How does a small helical protein cover a surface that is partly greasy and partly charged? The target, a putative zinc ribbon domain-containing protein from Chitinophagaceae, presents aliphatic side chains on its helices, beside loops that mix sulfur-containing, aromatic and charged groups. A binder must shield the nonpolar parts from water without leaving buried polar groups unpartnered.

The target sequence: MKNRQLCQSCSMPIEDPVLRGTQKDGSKSSEYCKYCYQDGAFVDPALTLDEMRSIVIRKMEENKIPEDIIEVAVSSLPHLKRWNQASLKR

The starting design, a 67-residue minibinder: MPRSDAEHLLNSFQKAFPKDKDKGKRLVEMILDGKSDSKEIRRILYSMSPDGRRYAILFLIFIIFFQ

Predicted complex (target, then binder):
Amino acid sequence: MKNRQLCQSCSMPIEDPVLRGTQKDGSKSSEYCKYCYQDGAFVDPALTLDEMRSIVIRKMEENKIPEDIIEVAVSSLPHLKRWNQASLKR
Amino acid sequence: MPRSDAEHLLNSFQKAFPKDKDKGKRLVEMILDGKSDSKEIRRILYSMSPDGRRYAILFLIFIIFFQ
Repeated sequence: MKNRQLCQSCSMPIEDPVLRGTQKDGSKSSEYCKYCYQDGAFVDPALTLDEMRSIVIRKMEENKIPEDIIEVAVSSLPHLKRWNQASLKR
Repeated sequence: MPRSDAEHLLNSFQKAFPKDKDKGKRLVEMILDGKSDSKEIRRILYSMSPDGRRYAILFLIFIIFFQ
């Protein structure tokens, strides 16, 4: 399925509602997973895109992911709403 | 992260890419069991369809980041 619903913070597919985060009122988020977004807020609201990239690289290296795969994974992040929308607002 | 969440994600992958279902399962098992091997991960991913590989890379971010 080409246009699948992804967490707009970490890229994780969230078509399964069990993986979705929660709004302030307890309803499921349509945009973020439960590990990134709870109770209407990001779990780590101060996290920057550069920090997100660095964490993904480090954890993937620790798990023996080849460098070319890491590059693909990291390049997917800047287009997500959390990182793109924040960078466009001044 | 709970094993049940990794199983939900693997199930979503297997429904979307049934021809790659065993490959997706092997990736998840290696990561969760702490038995990751760079050569095997590359072999598995590049044996997938291009769309299956892209999806698998996205769920690897999740499984590894929230491990």

All structures and binding outcomes here are computed, and none is measured. Each step mutates the running best, which is initially the starting design.

Q: What does L9E/I41V/Y46Q do, with one mutation in helix 1 and two in helix 3?

A: Predicted affinity holds steady, so the running best stands. Binder Glu9 keeps leucine's contacts with target Pro13 and Leu19 but loses Met12. Binder Val41 still meets target Ile65 and Pro66, while Gln46 gives up tyrosine's hydrogen bond to target Asp68 and its contact with Ile69. Binder Arg54 newly reaches target Met1. The losses may be cheap, or they may be offset.

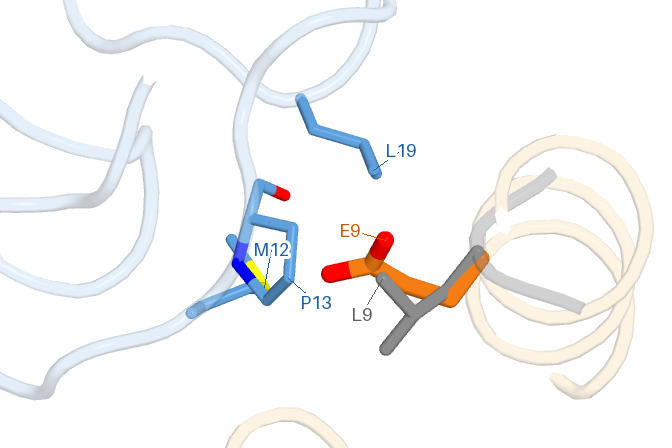
L9E, with the old side chain gray, the new one orange, and target Met12, Pro13 and Leu19 blue. Dashes in these pictures mark polar contacts in a single prediction; a bond that most other predictions lack is treated as absent in the text.

Q: How does I31V/R42A/F62Y fare, spread over helices 2, 3 and 4?

A: Predicted affinity falls, and the set is dropped. Binder Ala42 cannot make arginine's salt bridge to target Asp68, and position 31 stays marginal. Binder Tyr62 adds a hydrogen bond to target Tyr35, but binder Asp5 stops packing against that ring. No single mutation can be assigned the blame.

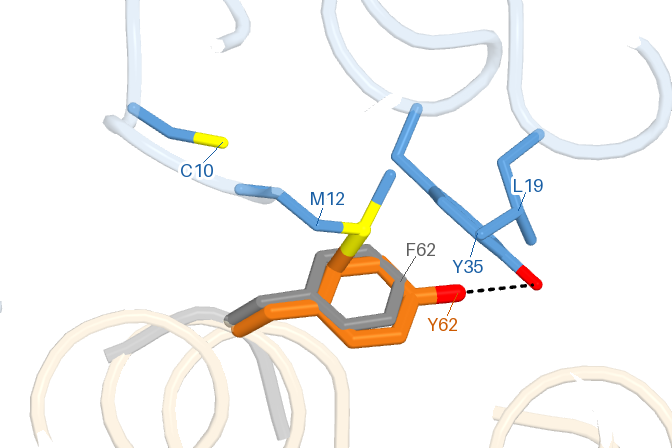
F62Y among target Cys10, Met12, Leu19 and Tyr35.

Q: What about L58N/I61M/F65V, all in helix 4?

A: Predicted affinity rises, and this becomes the running best. Where binder Ile61 meets only target Ala73, the longer, flexible methionine also reaches Val56, Met60 and Leu77. Binder Asn58 trades target Leu6 for Ser11 and Pro13, and binder Val65 keeps target Val56 but loses Met52 and Ile55. Fuller nonpolar packing at 61 is a plausible cause, though it is not isolated.

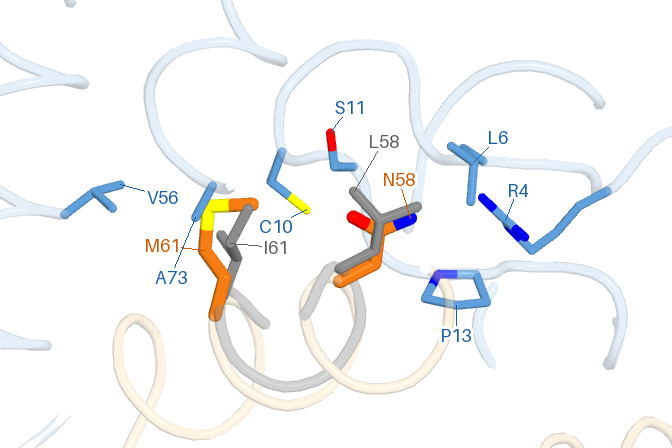
I61M and L58N, with target residues including Leu6, Ser11, Pro13, Val56 and Ala73.

Q: Does P2T, in the binder's opening loop, change anything?

A: Predicted affinity stays level, so proline remains. Threonine makes a backbone hydrogen bond to target Tyr35, which proline only grazes. Near a chain end, such a bond may do little more than replace one with water.

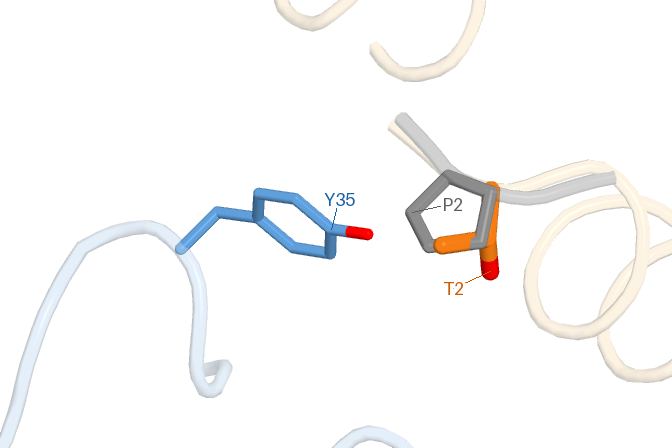
P2T beside target Tyr35.

Q: What follows from F59M, which swaps a ring for a flexible chain in helix 4?

A: Predicted affinity rises, and Met59 joins the running best. Both side chains merely brush target Pro13, so the contacts do not explain the gain.

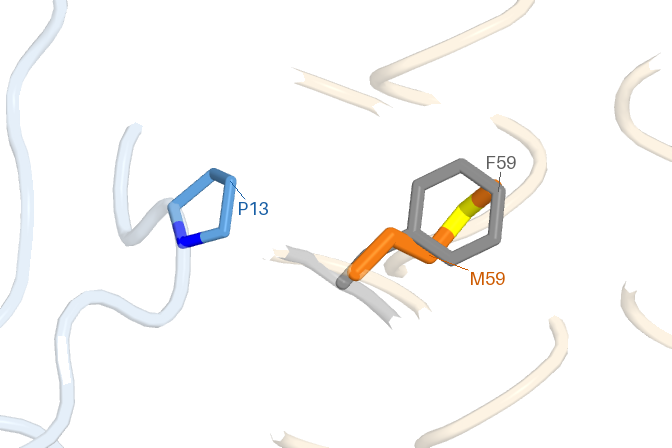
F59M near target Pro13.

Q: How does helix 1 respond to L9Y?

A: Predicted affinity falls, and leucine stays. Tyrosine retains target Met12 and Pro13 but loses Leu19, which both leucine and the earlier glutamate reach. The rigid ring may be the wrong shape for this space.

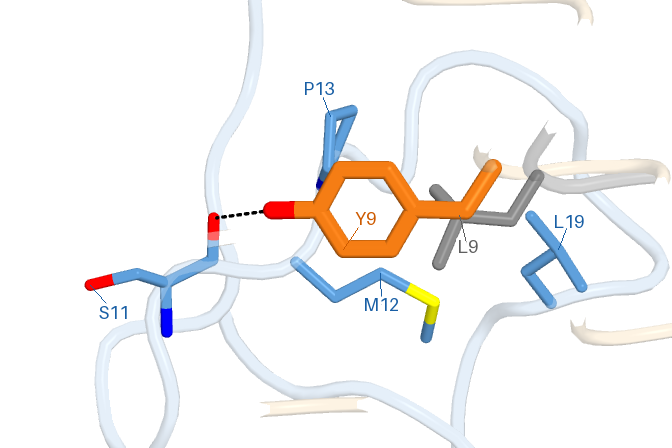
L9Y with target Ser11, Met12, Pro13 and Leu19.

Q: What happens when I57L moves a side-chain branch in helix 4?

A: There is little change in predicted affinity, and isoleucine is kept. Either isomer rests against target Ile69, Val72 and Ala73. Binder Ser38 gains contact with target Pro66, while binder Tyr46 loses its bond to target Asp68 and binder Met61 leaves target Met60.

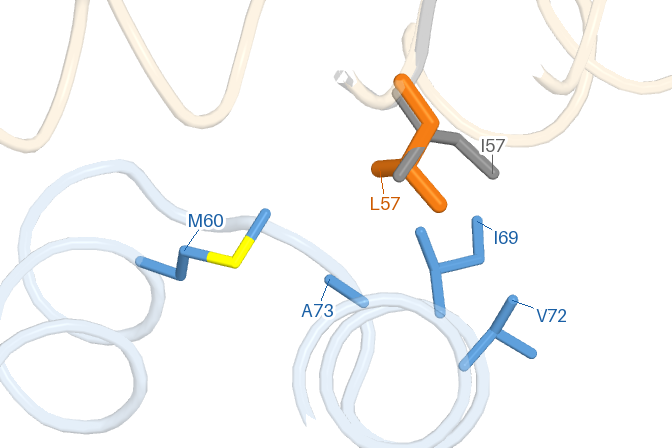
I57L facing target Met60, Ile69, Val72 and Ala73.

Q: And R42Y, which takes a positive charge off helix 3?

A: Predicted affinity is about the same, leaving the running best as it is. Tyrosine still lies against target Pro66, but target Asp68 loses both its salt bridge and its hydrogen bond from binder Tyr46. These links seem to contribute little overall, so the lost salt bridge alone probably does not explain the outcome of I31V/R42A/F62Y.

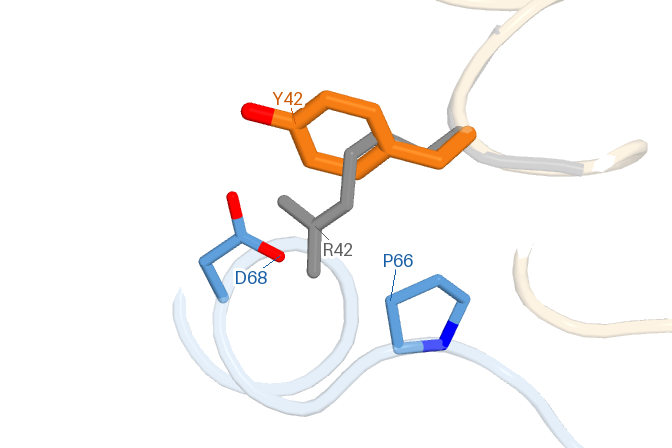
R42Y next to target Pro66 and Asp68.

Q: Where does D5Y/Y55V/I57W, in helices 1 and 4, take the design?

A: Predicted affinity falls sharply, and none is kept. Binder Tyr5 replaces a salt bridge to target Lys34 with a hydrogen bond and loses aspartate's bond to target Tyr35. Binder Val55 keeps target Arg4 but loses Pro13 and the hydrogen bond to Glu15. Bulky binder Trp57 gains target Met60 and Ile65 while leaving Val72. Lost polar pairing and crowding could both contribute.

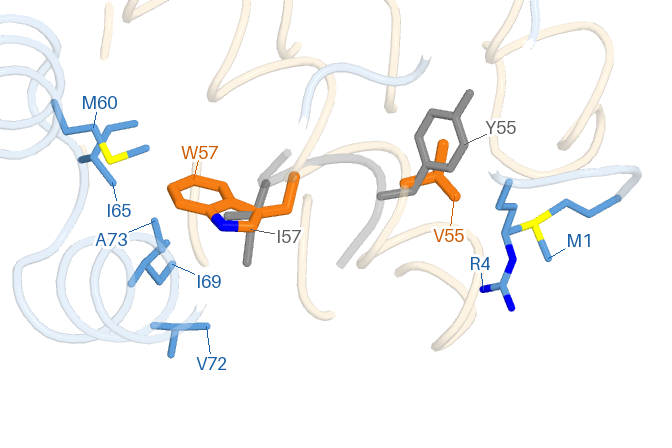
I57W and Y55V, with target residues including Arg4, Met60, Ile65 and Ile69.

Q: What does N58L do, returning this helix 4 position to its starting residue?

A: Predicted affinity rises, making a new running best. Leucine contacts target Leu6 in place of Ser11 and Pro13. It favors a helix more than asparagine does and is easier to take out of water, either of which may help. The earlier gain from L58N/I61M/F65V therefore probably comes from one or both of the other mutations.

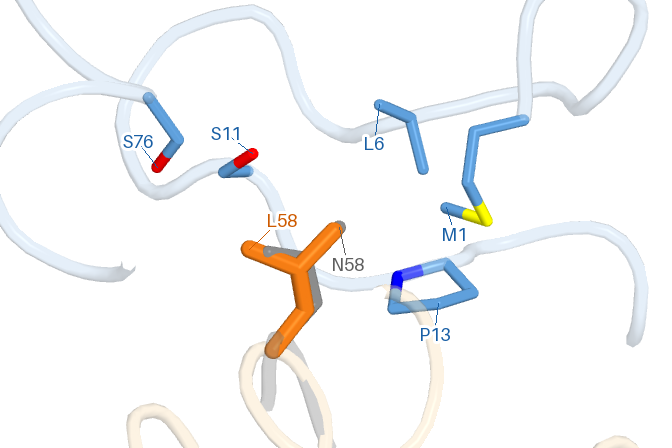
N58L among target Met1, Leu6, Ser11, Pro13 and Ser76.

Q: Does one more carbon, through V65I, matter near the end of helix 4?

A: Predicted affinity hardly moves, and valine stays. Both residues lean on target Val56, and the extra carbon finds no new partner.

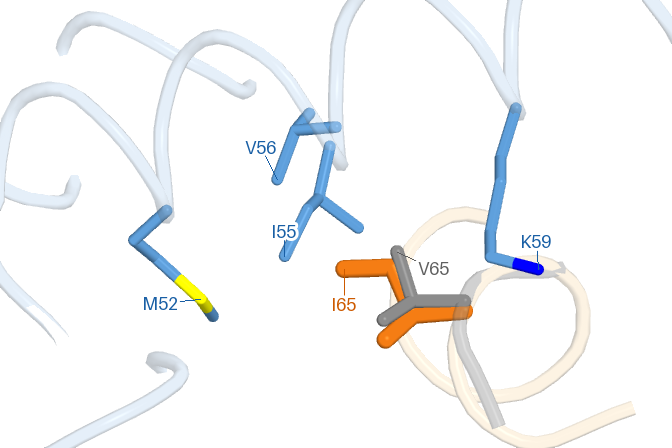
V65I with target Met52, Ile55, Val56 and Lys59.

Q: What comes of M1F, at the binder's amino terminus?

A: The step leaves predicted affinity level and is not adopted. Phenylalanine meets target Tyr35 just as methionine does, while binder His8 loses its hydrogen bond to target Asp16 at no evident cost.

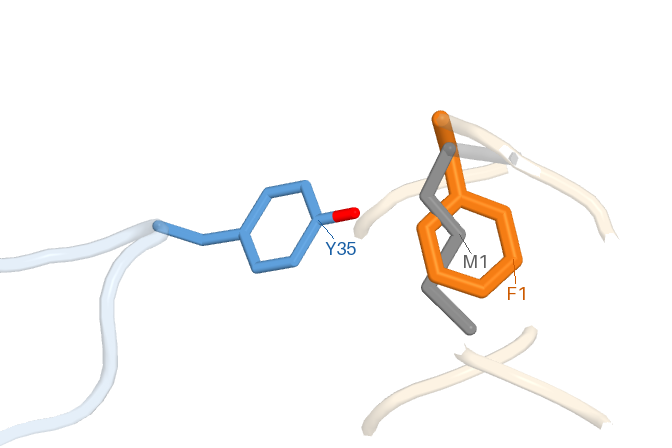
M1F beside target Tyr35.

Q: How does D5W/Y55E fare, putting a ring in helix 1 and an acid in helix 4?

A: Predicted affinity falls steeply, and the pair is dropped. Binder Trp5 only skims target Tyr35, losing aspartate's hydrogen bond there, its salt bridge to Lys34 and its contact with Leu19. Binder Glu55 forms a salt bridge with target Arg4 but loses Met1, Pro13 and Glu15, whose negative charge may repel it. Binder Leu9 and Leu58 also shed contacts. Positions 5 and 55 again change together, so their shares cannot be separated.

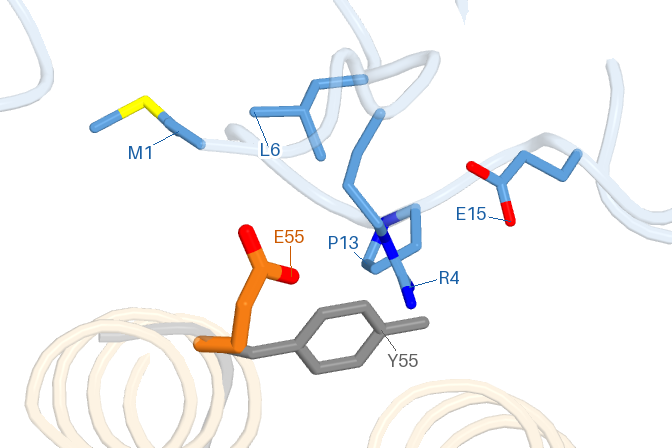
Y55E with target Met1, Arg4, Leu6, Pro13 and Glu15.

Q: What is the effect of L9I/R54L, also in helices 1 and 4?

A: Predicted affinity rises, and both mutations enter the running best. Binder Ile9 keeps target Met12, Pro13 and Leu19. Binder Leu54 settles against target Met1, which arginine scarcely reaches, while binder Leu58 leaves target Leu6. A nonpolar partner for that methionine could explain the gain, but neither mutation is tested alone.

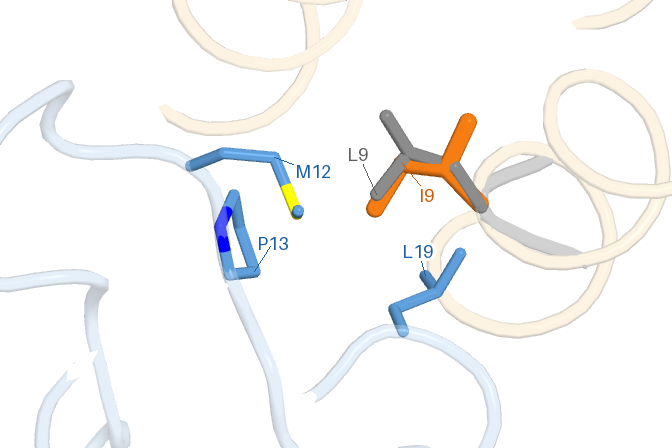
L9I against target Met12, Pro13 and Leu19.

Q: What if I31H places a polar ring in helix 2?

A: Predicted affinity is essentially unchanged, so isoleucine remains. Histidine turns glancing contacts with target Asn63 and Ile65 into a hydrogen bond to Asn63. Binder Ser36 meanwhile loses its bond to that residue's backbone, so the two may cancel.

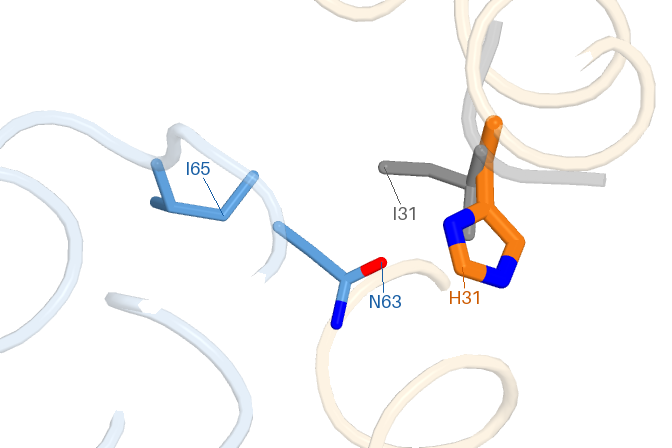
I31H near target Asn63 and Ile65.

Q: How does helix 4 take the larger side chain of L54Y?

A: Predicted affinity holds, and the running best keeps leucine. Tyrosine retains target Met1 and adds Val72, and binder Leu58 regains target Leu6. Touching more residues need not improve a design, and the Leu6 contact does not appear decisive.

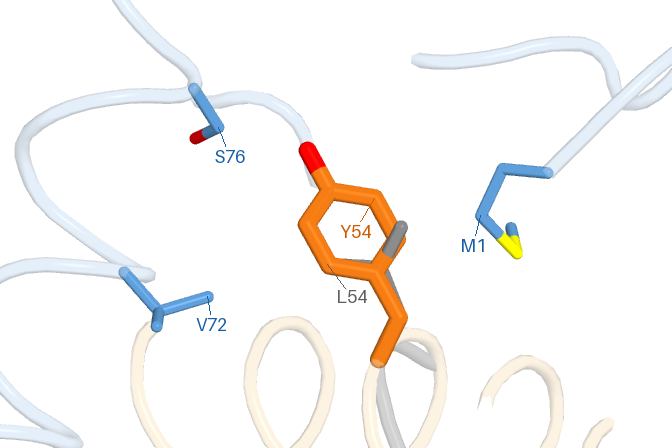
L54Y with target Met1, Val72 and Ser76.

Q: What does the added hydroxyl of F66Y do at the end of helix 4?

A: It makes little difference to predicted affinity and is not carried forward. Either ring sits against target Cys10 and Tyr35, and the hydroxyl finds no hydrogen bond partner on the target.

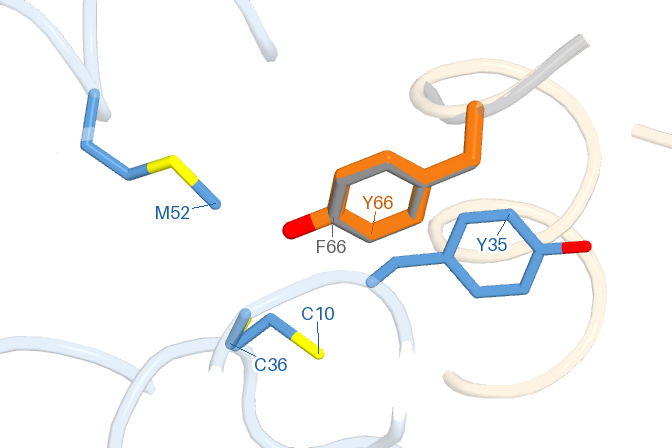
F66Y among target Cys10, Tyr35, Cys36 and Met52.

Q: What results from D5M/L58T/F62I, in helices 1 and 4?

A: Predicted affinity falls a long way, and the running best stands. Binder Met5 touches target Met12 and Tyr35 but lacks aspartate's polar bonds to Lys34 and Tyr35. Binder Thr58 exchanges target Met1 for a faint touch on Ser11, and binder Ile62 keeps target Met12 but loses Tyr35. Binder Met1 and His8 lose contacts too. Disruption around target Tyr35 is a likely cause, though any of the three mutations could contribute.

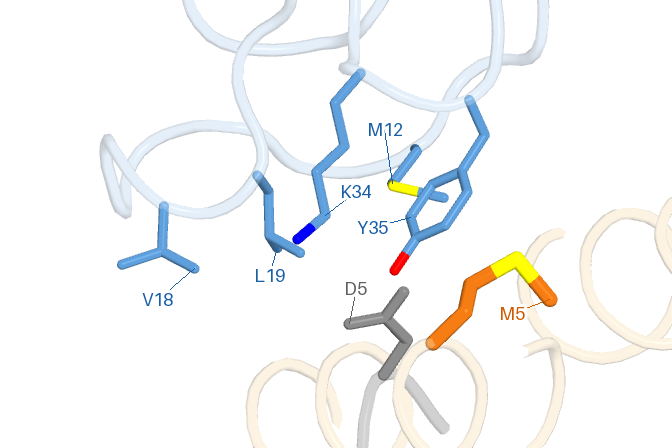
D5M with target Met12, Val18, Leu19, Lys34 and Tyr35.

The overall best design carries L9I/R54L/F59M/I61M/F65V, and its predicted affinity is far above that of the start, with a confidently modelled interface.

Its sequence: MPRSDAEHILNSFQKAFPKDKDKGKRLVEMILDGKSDSKEIRRILYSMSPDGRLYAILMLMFIIVFQ

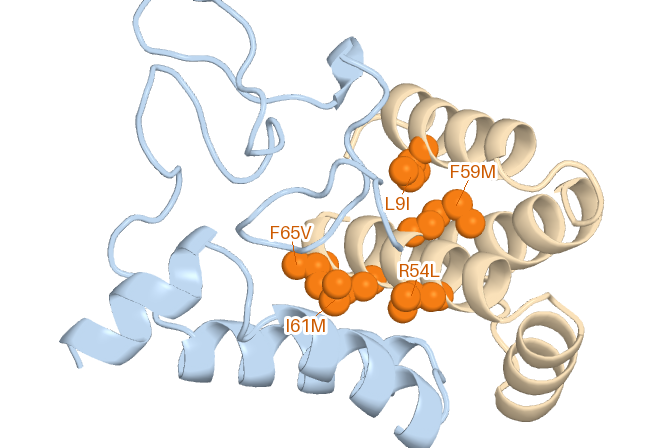
The whole final complex, with the target pale blue, the binder pale orange, and side chains that differ from the start as orange spheres.

What, then, does this target want? The predictions favor a largely nonpolar helix 4. Binder Ile57, Met61, Ile64 and Val65 cover the target's helices, with leucine tolerated at 57 and isoleucine at 65. Binder Leu54 and Leu58 meet target Met1, and leucine is preferred to asparagine at 58. Rings at binder positions 62 and 66 lie against target Tyr35. Methionine is favored over phenylalanine at 59, for reasons the contacts do not reveal.

Toward the target's loops, the predictions favor a branched aliphatic residue at binder position 9, aspartate at 5 to pair with target Lys34 and Tyr35, and tyrosine at 55 to cover target Pro13 and bond to Glu15. Binder positions 1, 2, 31, 42 and 46 are more forgiving, each accepting at least one substitution.

The predictions argue against tyrosine at 9 and against giving up binder Asp5. Every large fall in predicted affinity replaces that aspartate and also removes a ring at 55 or 62, so all three are best preserved, although their separate contributions remain unknown.